Student: The target is a Tir chaperone (CesT) family protein from Burkholderiales: MKQPHGTKSPQASLRLRARAQLLLTSLRVFMAVASFQDLCAGLCDLVNVPTPTLGEDALGRVGFHVVVRGATVNLVHCPHACPDHVFVLFEFGPVGQSGPDSFADLQALLDANFVLLQVNPPVFSRNPATGEAVLQYVFQLFDASPHDLHALIERGVQMVERWHADATDVDADVGQAALLTHNPPARDISQFA

The starting design is a 63-residue minibinder: MRIFRAPPGIYSSKDPEGFRVIAEFLAAAIDRAAPSRRARKFWRWNLRLLRDGLIDFRIYVAP

This is the structural model for those sequences.
């Protein structure tokens, strides 16, 4: 007589392999990547969108973008000029338009760059083709993961949101500035240093 | 109008004294920007970034 026993069901083995594959996929977004294509694919997985096919433009640059809460985030890789870096671009809207505030707008961008002193600081610039203020980060392509890129994008989008929020704060600032124009004669300012 | 004063040194928003010194610096910058709505908007934006911890700040105060 015989009693063959299957100690493992084929369905249990399939579920274990499927669980292992899901775990490996999830861990991949925390690992450093080998290419810009892999970085973009990992980001697309994190934000649940299809990865597009990437190709070089006439200047040898590779462009990719995502939209997060209505903000467009452009990623630019220059494999021939800057192979180890990705430029992450956040658009803040028009600056330096003709008018009485055009110089002050550009001065404010330069002043912002001075106070953003940190390791690997972002830089404000103006896109000359569109007139848009752009905050640029330099992302290290091979030292970081898609998860790190997603965290940077989330922070950058929140910075854009803070820029556009509270339009009434600008009007309140004008009113407050009018109240603050009364200054008594200053004492010797050389004591401030 | 707020006037910024601090002892000479380097201040980082990552520590409590640095946070307070940088907040006072940004508040004074908003006041100095008073003639320009756009300049005040940029300095207020930086103060909001400090408040919400969205970027790390460092300033150098010269002797």
């Amino acid at each position: 007589m015989k009693q063959p026993h299957g100690t493992k069901s084929p369905q249990a083995s399939l579920r274990l392999r499927a669980r292992a594959q899901l775990l490996l996929t999830s861990l991949r977004v925390f690992m450093a990547v080998a290419s810009f294509q892999d970085l973009c694919a990992g980001l697309c997985d994190l934000v649940n969108v299809p990865t597009p096919t990437l190709g070089e433009d006439a200047l040898g640059r590779v462009g990719f973008h995502v939209v997060v809460r209505g903000a467009t985030v452009n990623l630019v890789h220059c494999p021939h000029a800057c192979p180890d870096h990705v430029f992450v671009l956040f658009e803040f809207g028009p600056v330096g338009q003709s008018g009485p505030d055009s110089f002050a707008d550009l001065q404010a961008l330069l002043d912002a760059n001075f106070v953003l002193l940190q390791v690997n600081p972002p830089v404000f610039s103006r896109n000359p083709a569109t007139g848009e203020a752009v905050l640029q980060y330099v992302f290290q392509l091979f030292d970081a993961s898609p998860h790190d890129l997603h965290a940077l994008i989330e922070r950058g989008v929140q910075m854009v949101e803070r820029w556009h929020a509270d339009a009434t704060d600008v009007d309140a600032d004008v009113g407050q500035a009018a109240l603050l124009t009364h200054n008594p004669p200053a004492r010797d300012i050389s004591q401030f240093a | 109008m707020r006037i910024f004063r601090a002892p000479p040194g380097i201040y980082s928003s990552k520590d409590p004294e640095g946070f307070r010194v940088i907040a006072e610096f940004l508040a004074a910058a908003i006041d100095r920007a008073a003639p320009s709505r756009r300049a005040r908007k940029f300095w207020r934006w930086n103060l909001r970034l400090l408040r919400d911890g969205l970027i790390d700040f460092r300033i150098y105060v010269a002797p």

What does the site look like?

Tutor: The target offers hydrophobic side chains, including F92, V115, L116, F124, M159 and W163, alongside acidic D101, D105 and D166 and basic R162. Every target residue we discuss is numbered above 90, so lower numbers belong to the binder. All structures and binding effects here are computed estimates, untested by experiment.

Student: Which way does affinity move with D56Q?

Tutor: Downward, by prediction. This binder loop loses a negative charge, but neither version docks reliably, so contacts cannot explain it. The starting design remains our baseline, the best so far.

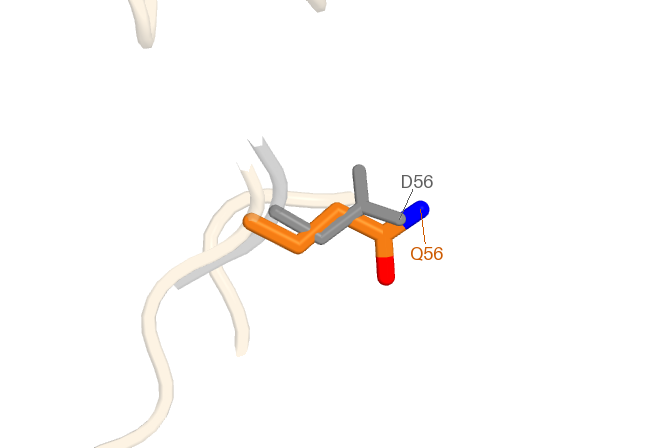
D56Q is shown with the old side chain gray and the new one orange; target residues, blue in other close-ups, are too distant to appear. Only one of the repeated predictions is pictured each time, with dashes for its possible hydrogen bonds; a bond that most other predictions lack is treated as absent in the text.

Student: What consequence does A34M+R58A have?

Tutor: Predicted binding becomes weaker. A loop side chain grows and a strand arginine is trimmed away, but without a dependable pose or separate mutants, neither can be blamed.

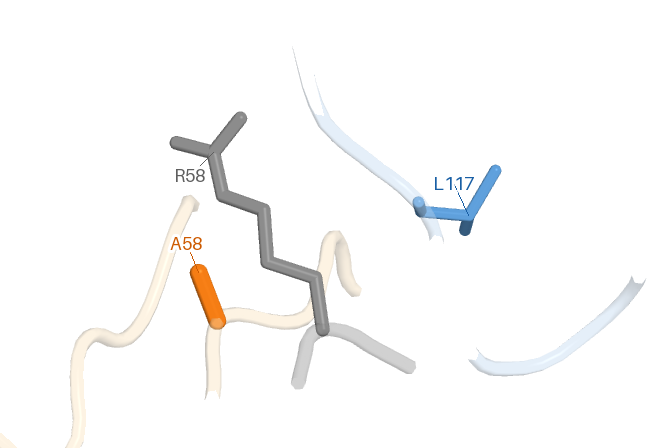
R58A is shown with target L117.

Student: Might R5K+R37P bind more poorly?

Tutor: No, binding is expected to be similar. Lysine keeps a loop's charge and proline enters the second helix, while placement on the target remains uncertain.

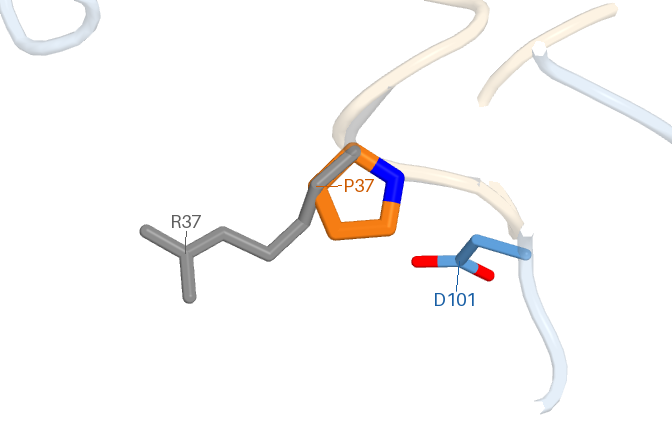
R37P is shown with target D101.

Student: If the binder carried W43I+D56Y, would binding get stronger?

Tutor: No, it is predicted to weaken. The second helix loses an aromatic side chain and a loop gains one, again with no trustworthy contacts to interpret.

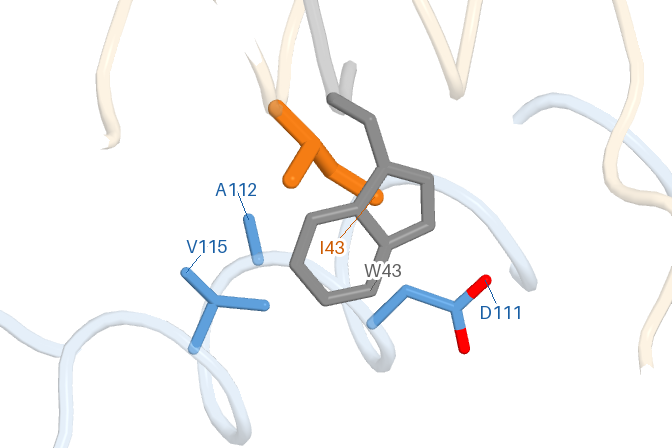
W43I is shown with target D111, A112 and V115.

Student: Does S36H make a better or worse binder?

Tutor: A far better one, by prediction. The binder now has a well-defined pose, with loop residue H36 hydrogen-bonding to target D101 and resting against D101 and A104. Histidine's larger polar ring plausibly anchors the loop where serine falls short. This becomes the baseline.

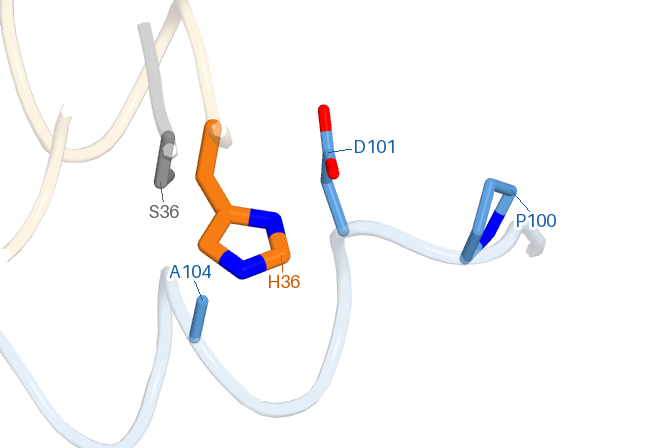
S36H is shown with target P100, D101 and A104.

Student: Where does affinity go with R48K+Y60H?

Tutor: Sharply downward in the model. In the baseline, helix residue R48 lies against target R162 and strand residue Y60 against L117; the mutant has no reliable placement. Either contact could matter, since both side chains change together.

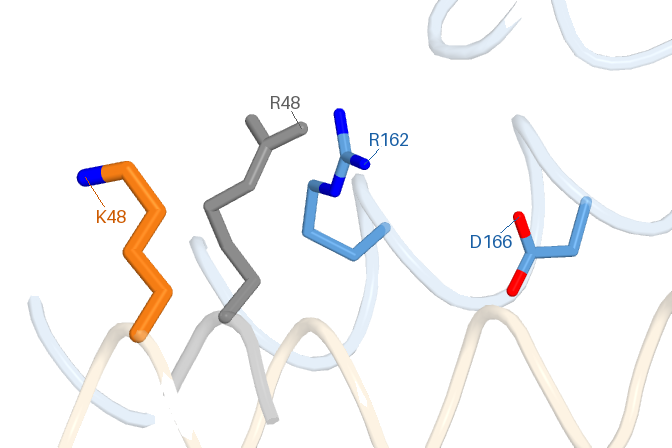
R48K is shown with target R162 and D166.

Student: What does D52E do to binding?

Tutor: Predicted binding is essentially unchanged. Either acid forms a salt bridge from the second helix to target R162, so the extra length seems tolerated. Binder R38 gains a salt bridge to D169, while L54 loses contact with R162. We keep D52.

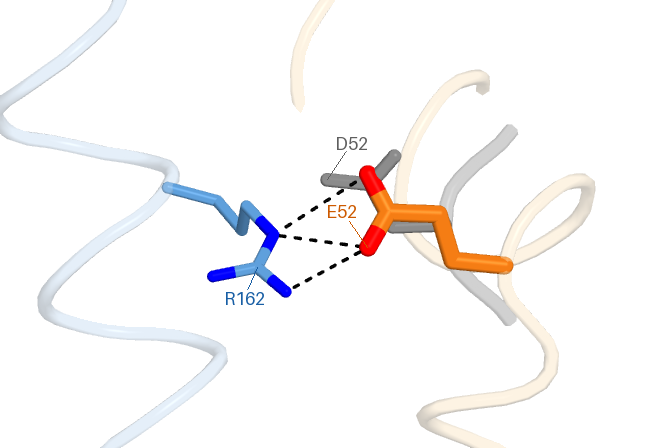
D52E is shown with target R162.

Student: Might R58T+I59L be expected to bind more poorly?

Tutor: No, it is expected to bind better. In the second strand, T58 keeps the backbone pairing with target V115 and still hydrogen-bonds to L117's backbone, but gives up Q118. L59 only grazes V115, which isoleucine lay against. The pose shifts, and binder R48 gains a salt bridge to D166. Neither change can take sole credit, and both enter the baseline.

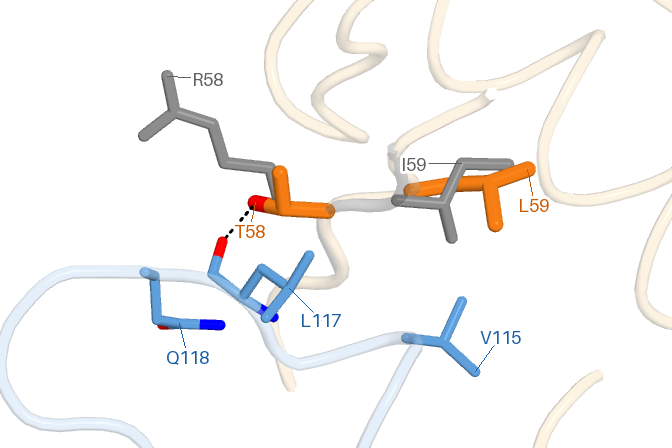
R58T+I59L is shown with target V115, L117 and Q118.

Student: Would R51D strengthen binding?

Tutor: No, predicted binding weakens greatly, and the pose becomes uncertain. R51, in the second helix, only brushes target N183 and P185, so its contacts hardly explain this. Reversing its charge may disturb the binder itself or its approach to the target.

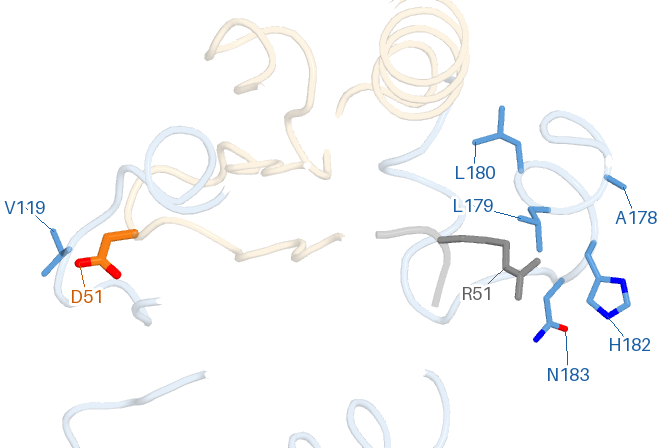
R51D is shown on the earlier pose with target V119, A178, L179, L180, H182 and N183.

Student: Is the F19K mutant better or worse?

Tutor: Better, by prediction. F19, in the first helix, skims target R187 and S190, whereas lysine makes no lasting contact. The benefit may be indirect: the pose shifts, binder R38 reaches V95, K41 hydrogen-bonds to D166's backbone, and R44 replaces R48 as D166's salt-bridge partner. K19 joins the baseline.

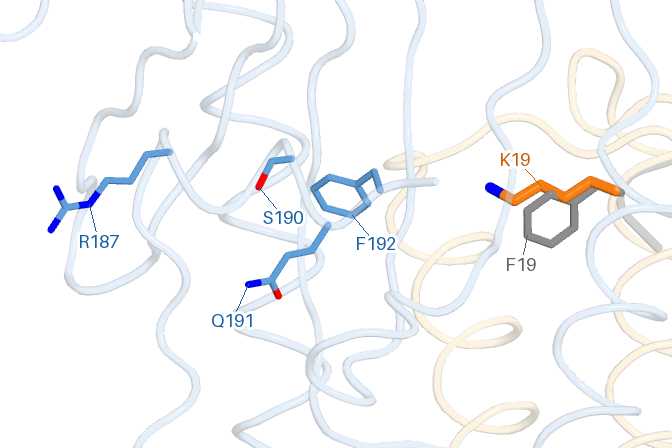
F19K is shown with target R187, S190, Q191 and F192.

Student: Which direction does affinity take with D52M?

Tutor: Steeply downward, the model predicts. Methionine cannot keep the salt bridge to target R162, and the shifted pose puts binder R48 near that like charge. R38 also loses G93 and V95. Since glutamate is tolerated, negative charge appears to be what position 52 needs.

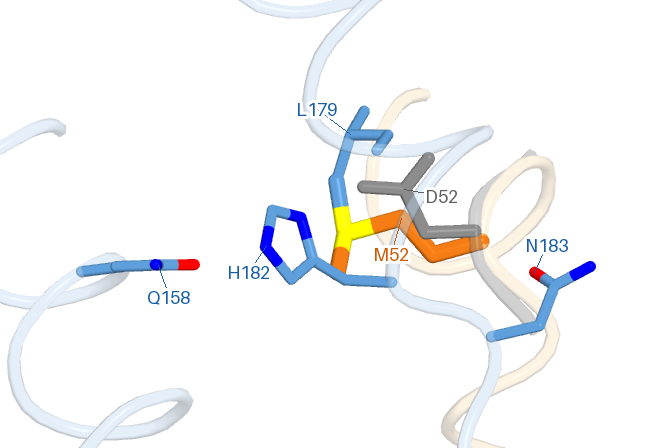
D52M is shown with target Q158, L179, H182 and N183.

Student: What follows from L49Q+T58V?

Tutor: Much weaker predicted binding, with no settled pose. Helix residue L49 sits against target M159 and R162, and T58 hydrogen-bonds to L117's backbone. Glutamine makes a hydrophobic contact polar, while valine removes a hydroxyl; either could be costly.

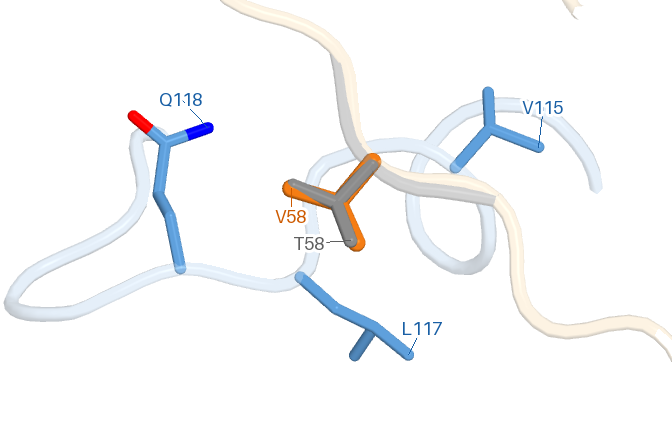
T58V is shown on the earlier pose with target V115, L117 and Q118.

Student: Might F42Q bind more poorly?

Tutor: No, similar binding is expected. From the second helix, F42 touches target F92, A108, L109, A112, F124 and W163, whereas glutamine keeps only A108. Binder R38 gains a hydrogen bond to F92's backbone, but the contacts do not really explain this tolerance. F42 stays.

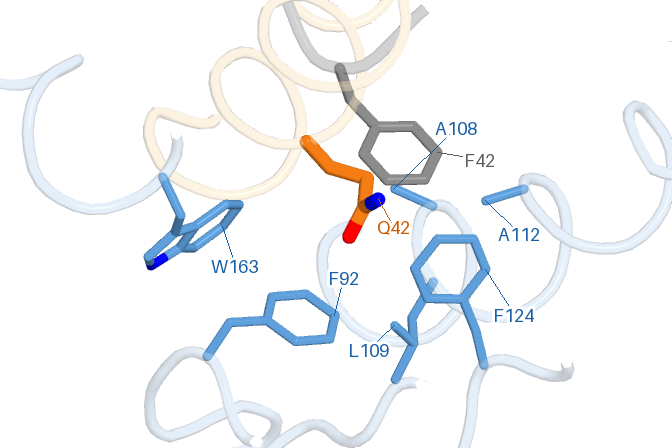
F42Q is shown with target F92, A108, L109, A112, F124 and W163.

Student: With F42I instead, would binding get stronger?

Tutor: No, it is predicted to weaken. Isoleucine retains target A108 and W163, more than glutamine does, so lost packing alone is no explanation. Its branched shape may suit the helix less well, and nearby R38 loses G93 and V95.

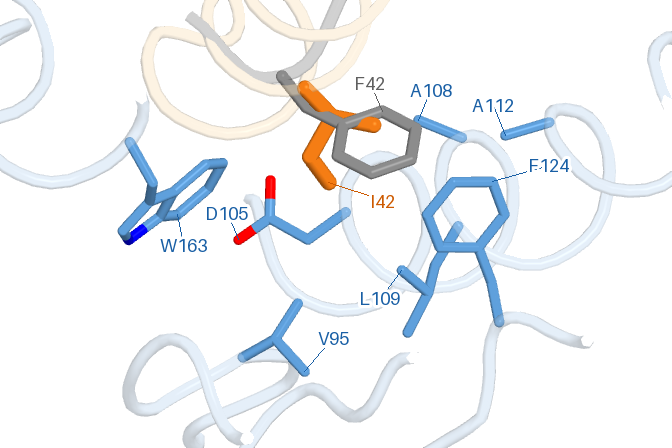
F42I is shown with target V95, D105, A108, L109, A112, F124 and W163.

Student: How would you assess F42G+L54N?

Tutor: A far worse binder in the prediction, with no dependable placement. Glycine removes the ring and may loosen the helix. Asparagine replaces a loop leucine that lies along target Q158, M159 and R162. Their effects cannot be separated.

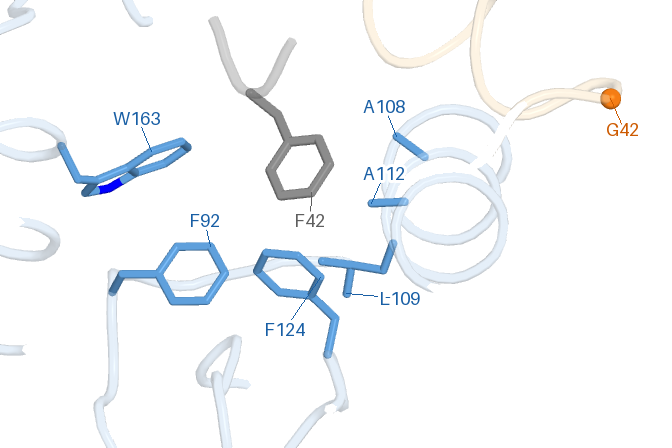
F42G is shown on the earlier pose with target F92, A108, L109, A112, F124 and W163.

Student: Which way does F42Y+F57Q move affinity?

Tutor: Far downward, by prediction. Y42 keeps much of the hydrophobic patch but loses target F92 and A112, while loop residue 57 keeps V115 and loses L116. The pose shifts, and binder R38 again lets go of G93 and V95. This pair cannot tell us whether tyrosine alone is harmful.

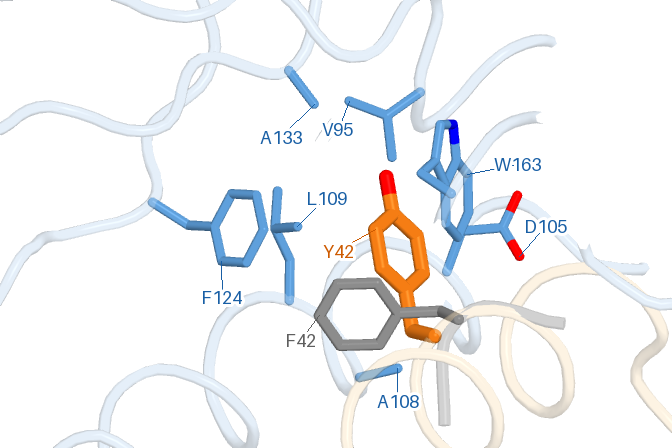
F42Y is shown with target V95, D105, A108, L109, F124, A133 and W163.

Student: What consequence does L54Y have?

Tutor: Little or none is predicted. Tyrosine stays against target Q158 and M159, trading a backbone hydrogen bond to R155 for a hydrogen bond to Q158. Neighboring I55 loses L116 and P122. Gains and losses may cancel, and L54 stays.

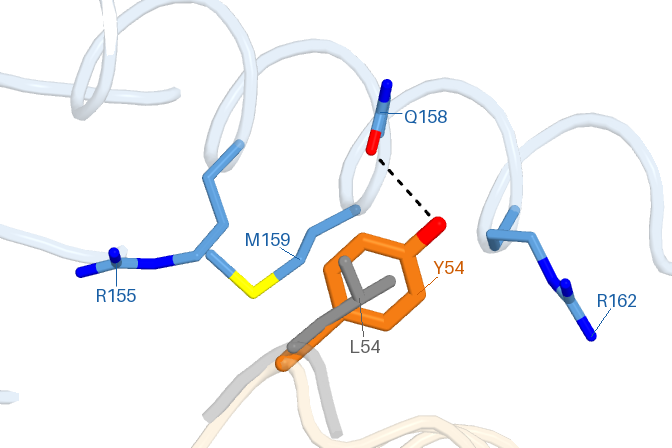
L54Y is shown with target R155, Q158, M159 and R162.

Student: Might F57L bind more poorly?

Tutor: Yes, much poorer binding is expected. Leucine still touches target V115 and L116, so the local contacts do not explain it. Farther away, binder R38 exchanges G93 and V95 for a salt bridge to D105, and R44 loses its hydrogen bond to T168. The aromatic ring may help seat the whole binder.

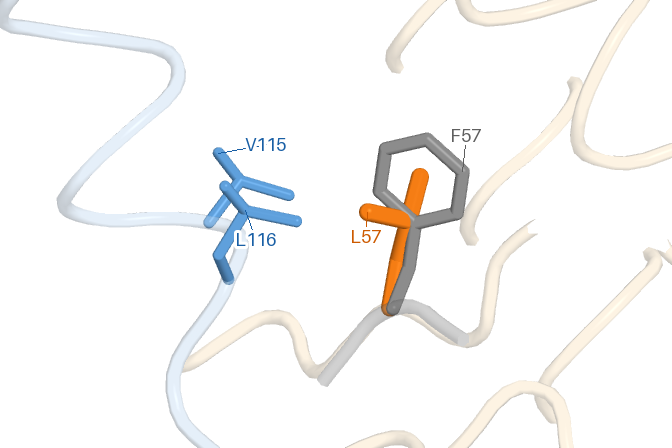
F57L is shown with target V115 and L116.

Student: Which design is best overall?

Tutor: The one carrying F19K+S36H+R58T+I59L, with a confidently modeled interface and far better predicted binding than the start: MRIFRAPPGIYSSKDPEGKRVIAEFLAAAIDRAAPHRRARKFWRWNLRLLRDGLIDFTLYVAP

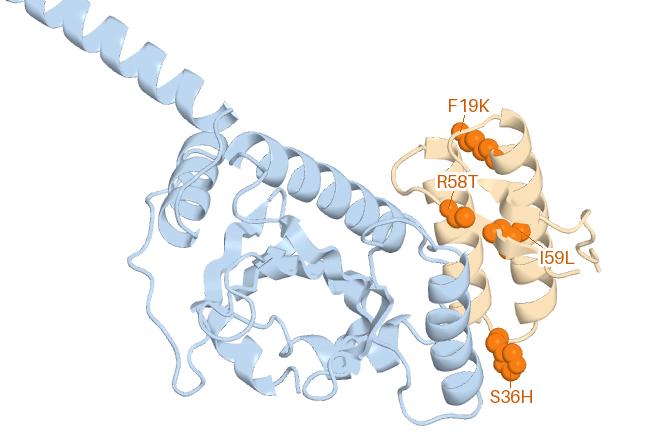
The final complex shows the target in pale blue and the binder in pale orange, with side chains that differ from the start as orange spheres.

Student: What does this target want from a binder?

Tutor: The predictions favor histidine at binder position 36, beside target D101, and an acid at 52, facing R162. Between them, F42, W45 and L49 cover the hydrophobic surface around target F124, M159 and W163, while basic K41 and R44 meet D166. Binder R38 reaches G93 and V95, contacts that several weaker mutants lose.

Farther along, they favor phenylalanine at 57 against target V115 and L116, followed by a strand that pairs with the target's backbone, where T58 and L59 are preferred as a pair. Away from the interface, lysine outranks phenylalanine at 19.

The models tolerate glutamine at 42 and tyrosine at 54, so touching many residues does not make a side chain indispensable. They argue against isoleucine at 42, aspartate at 51, methionine at 52 and leucine at 57. R48K+Y60H, L49Q+T58V, F42G+L54N and F42Y+F57Q are also strongly disfavored, though that evidence applies only to the combinations.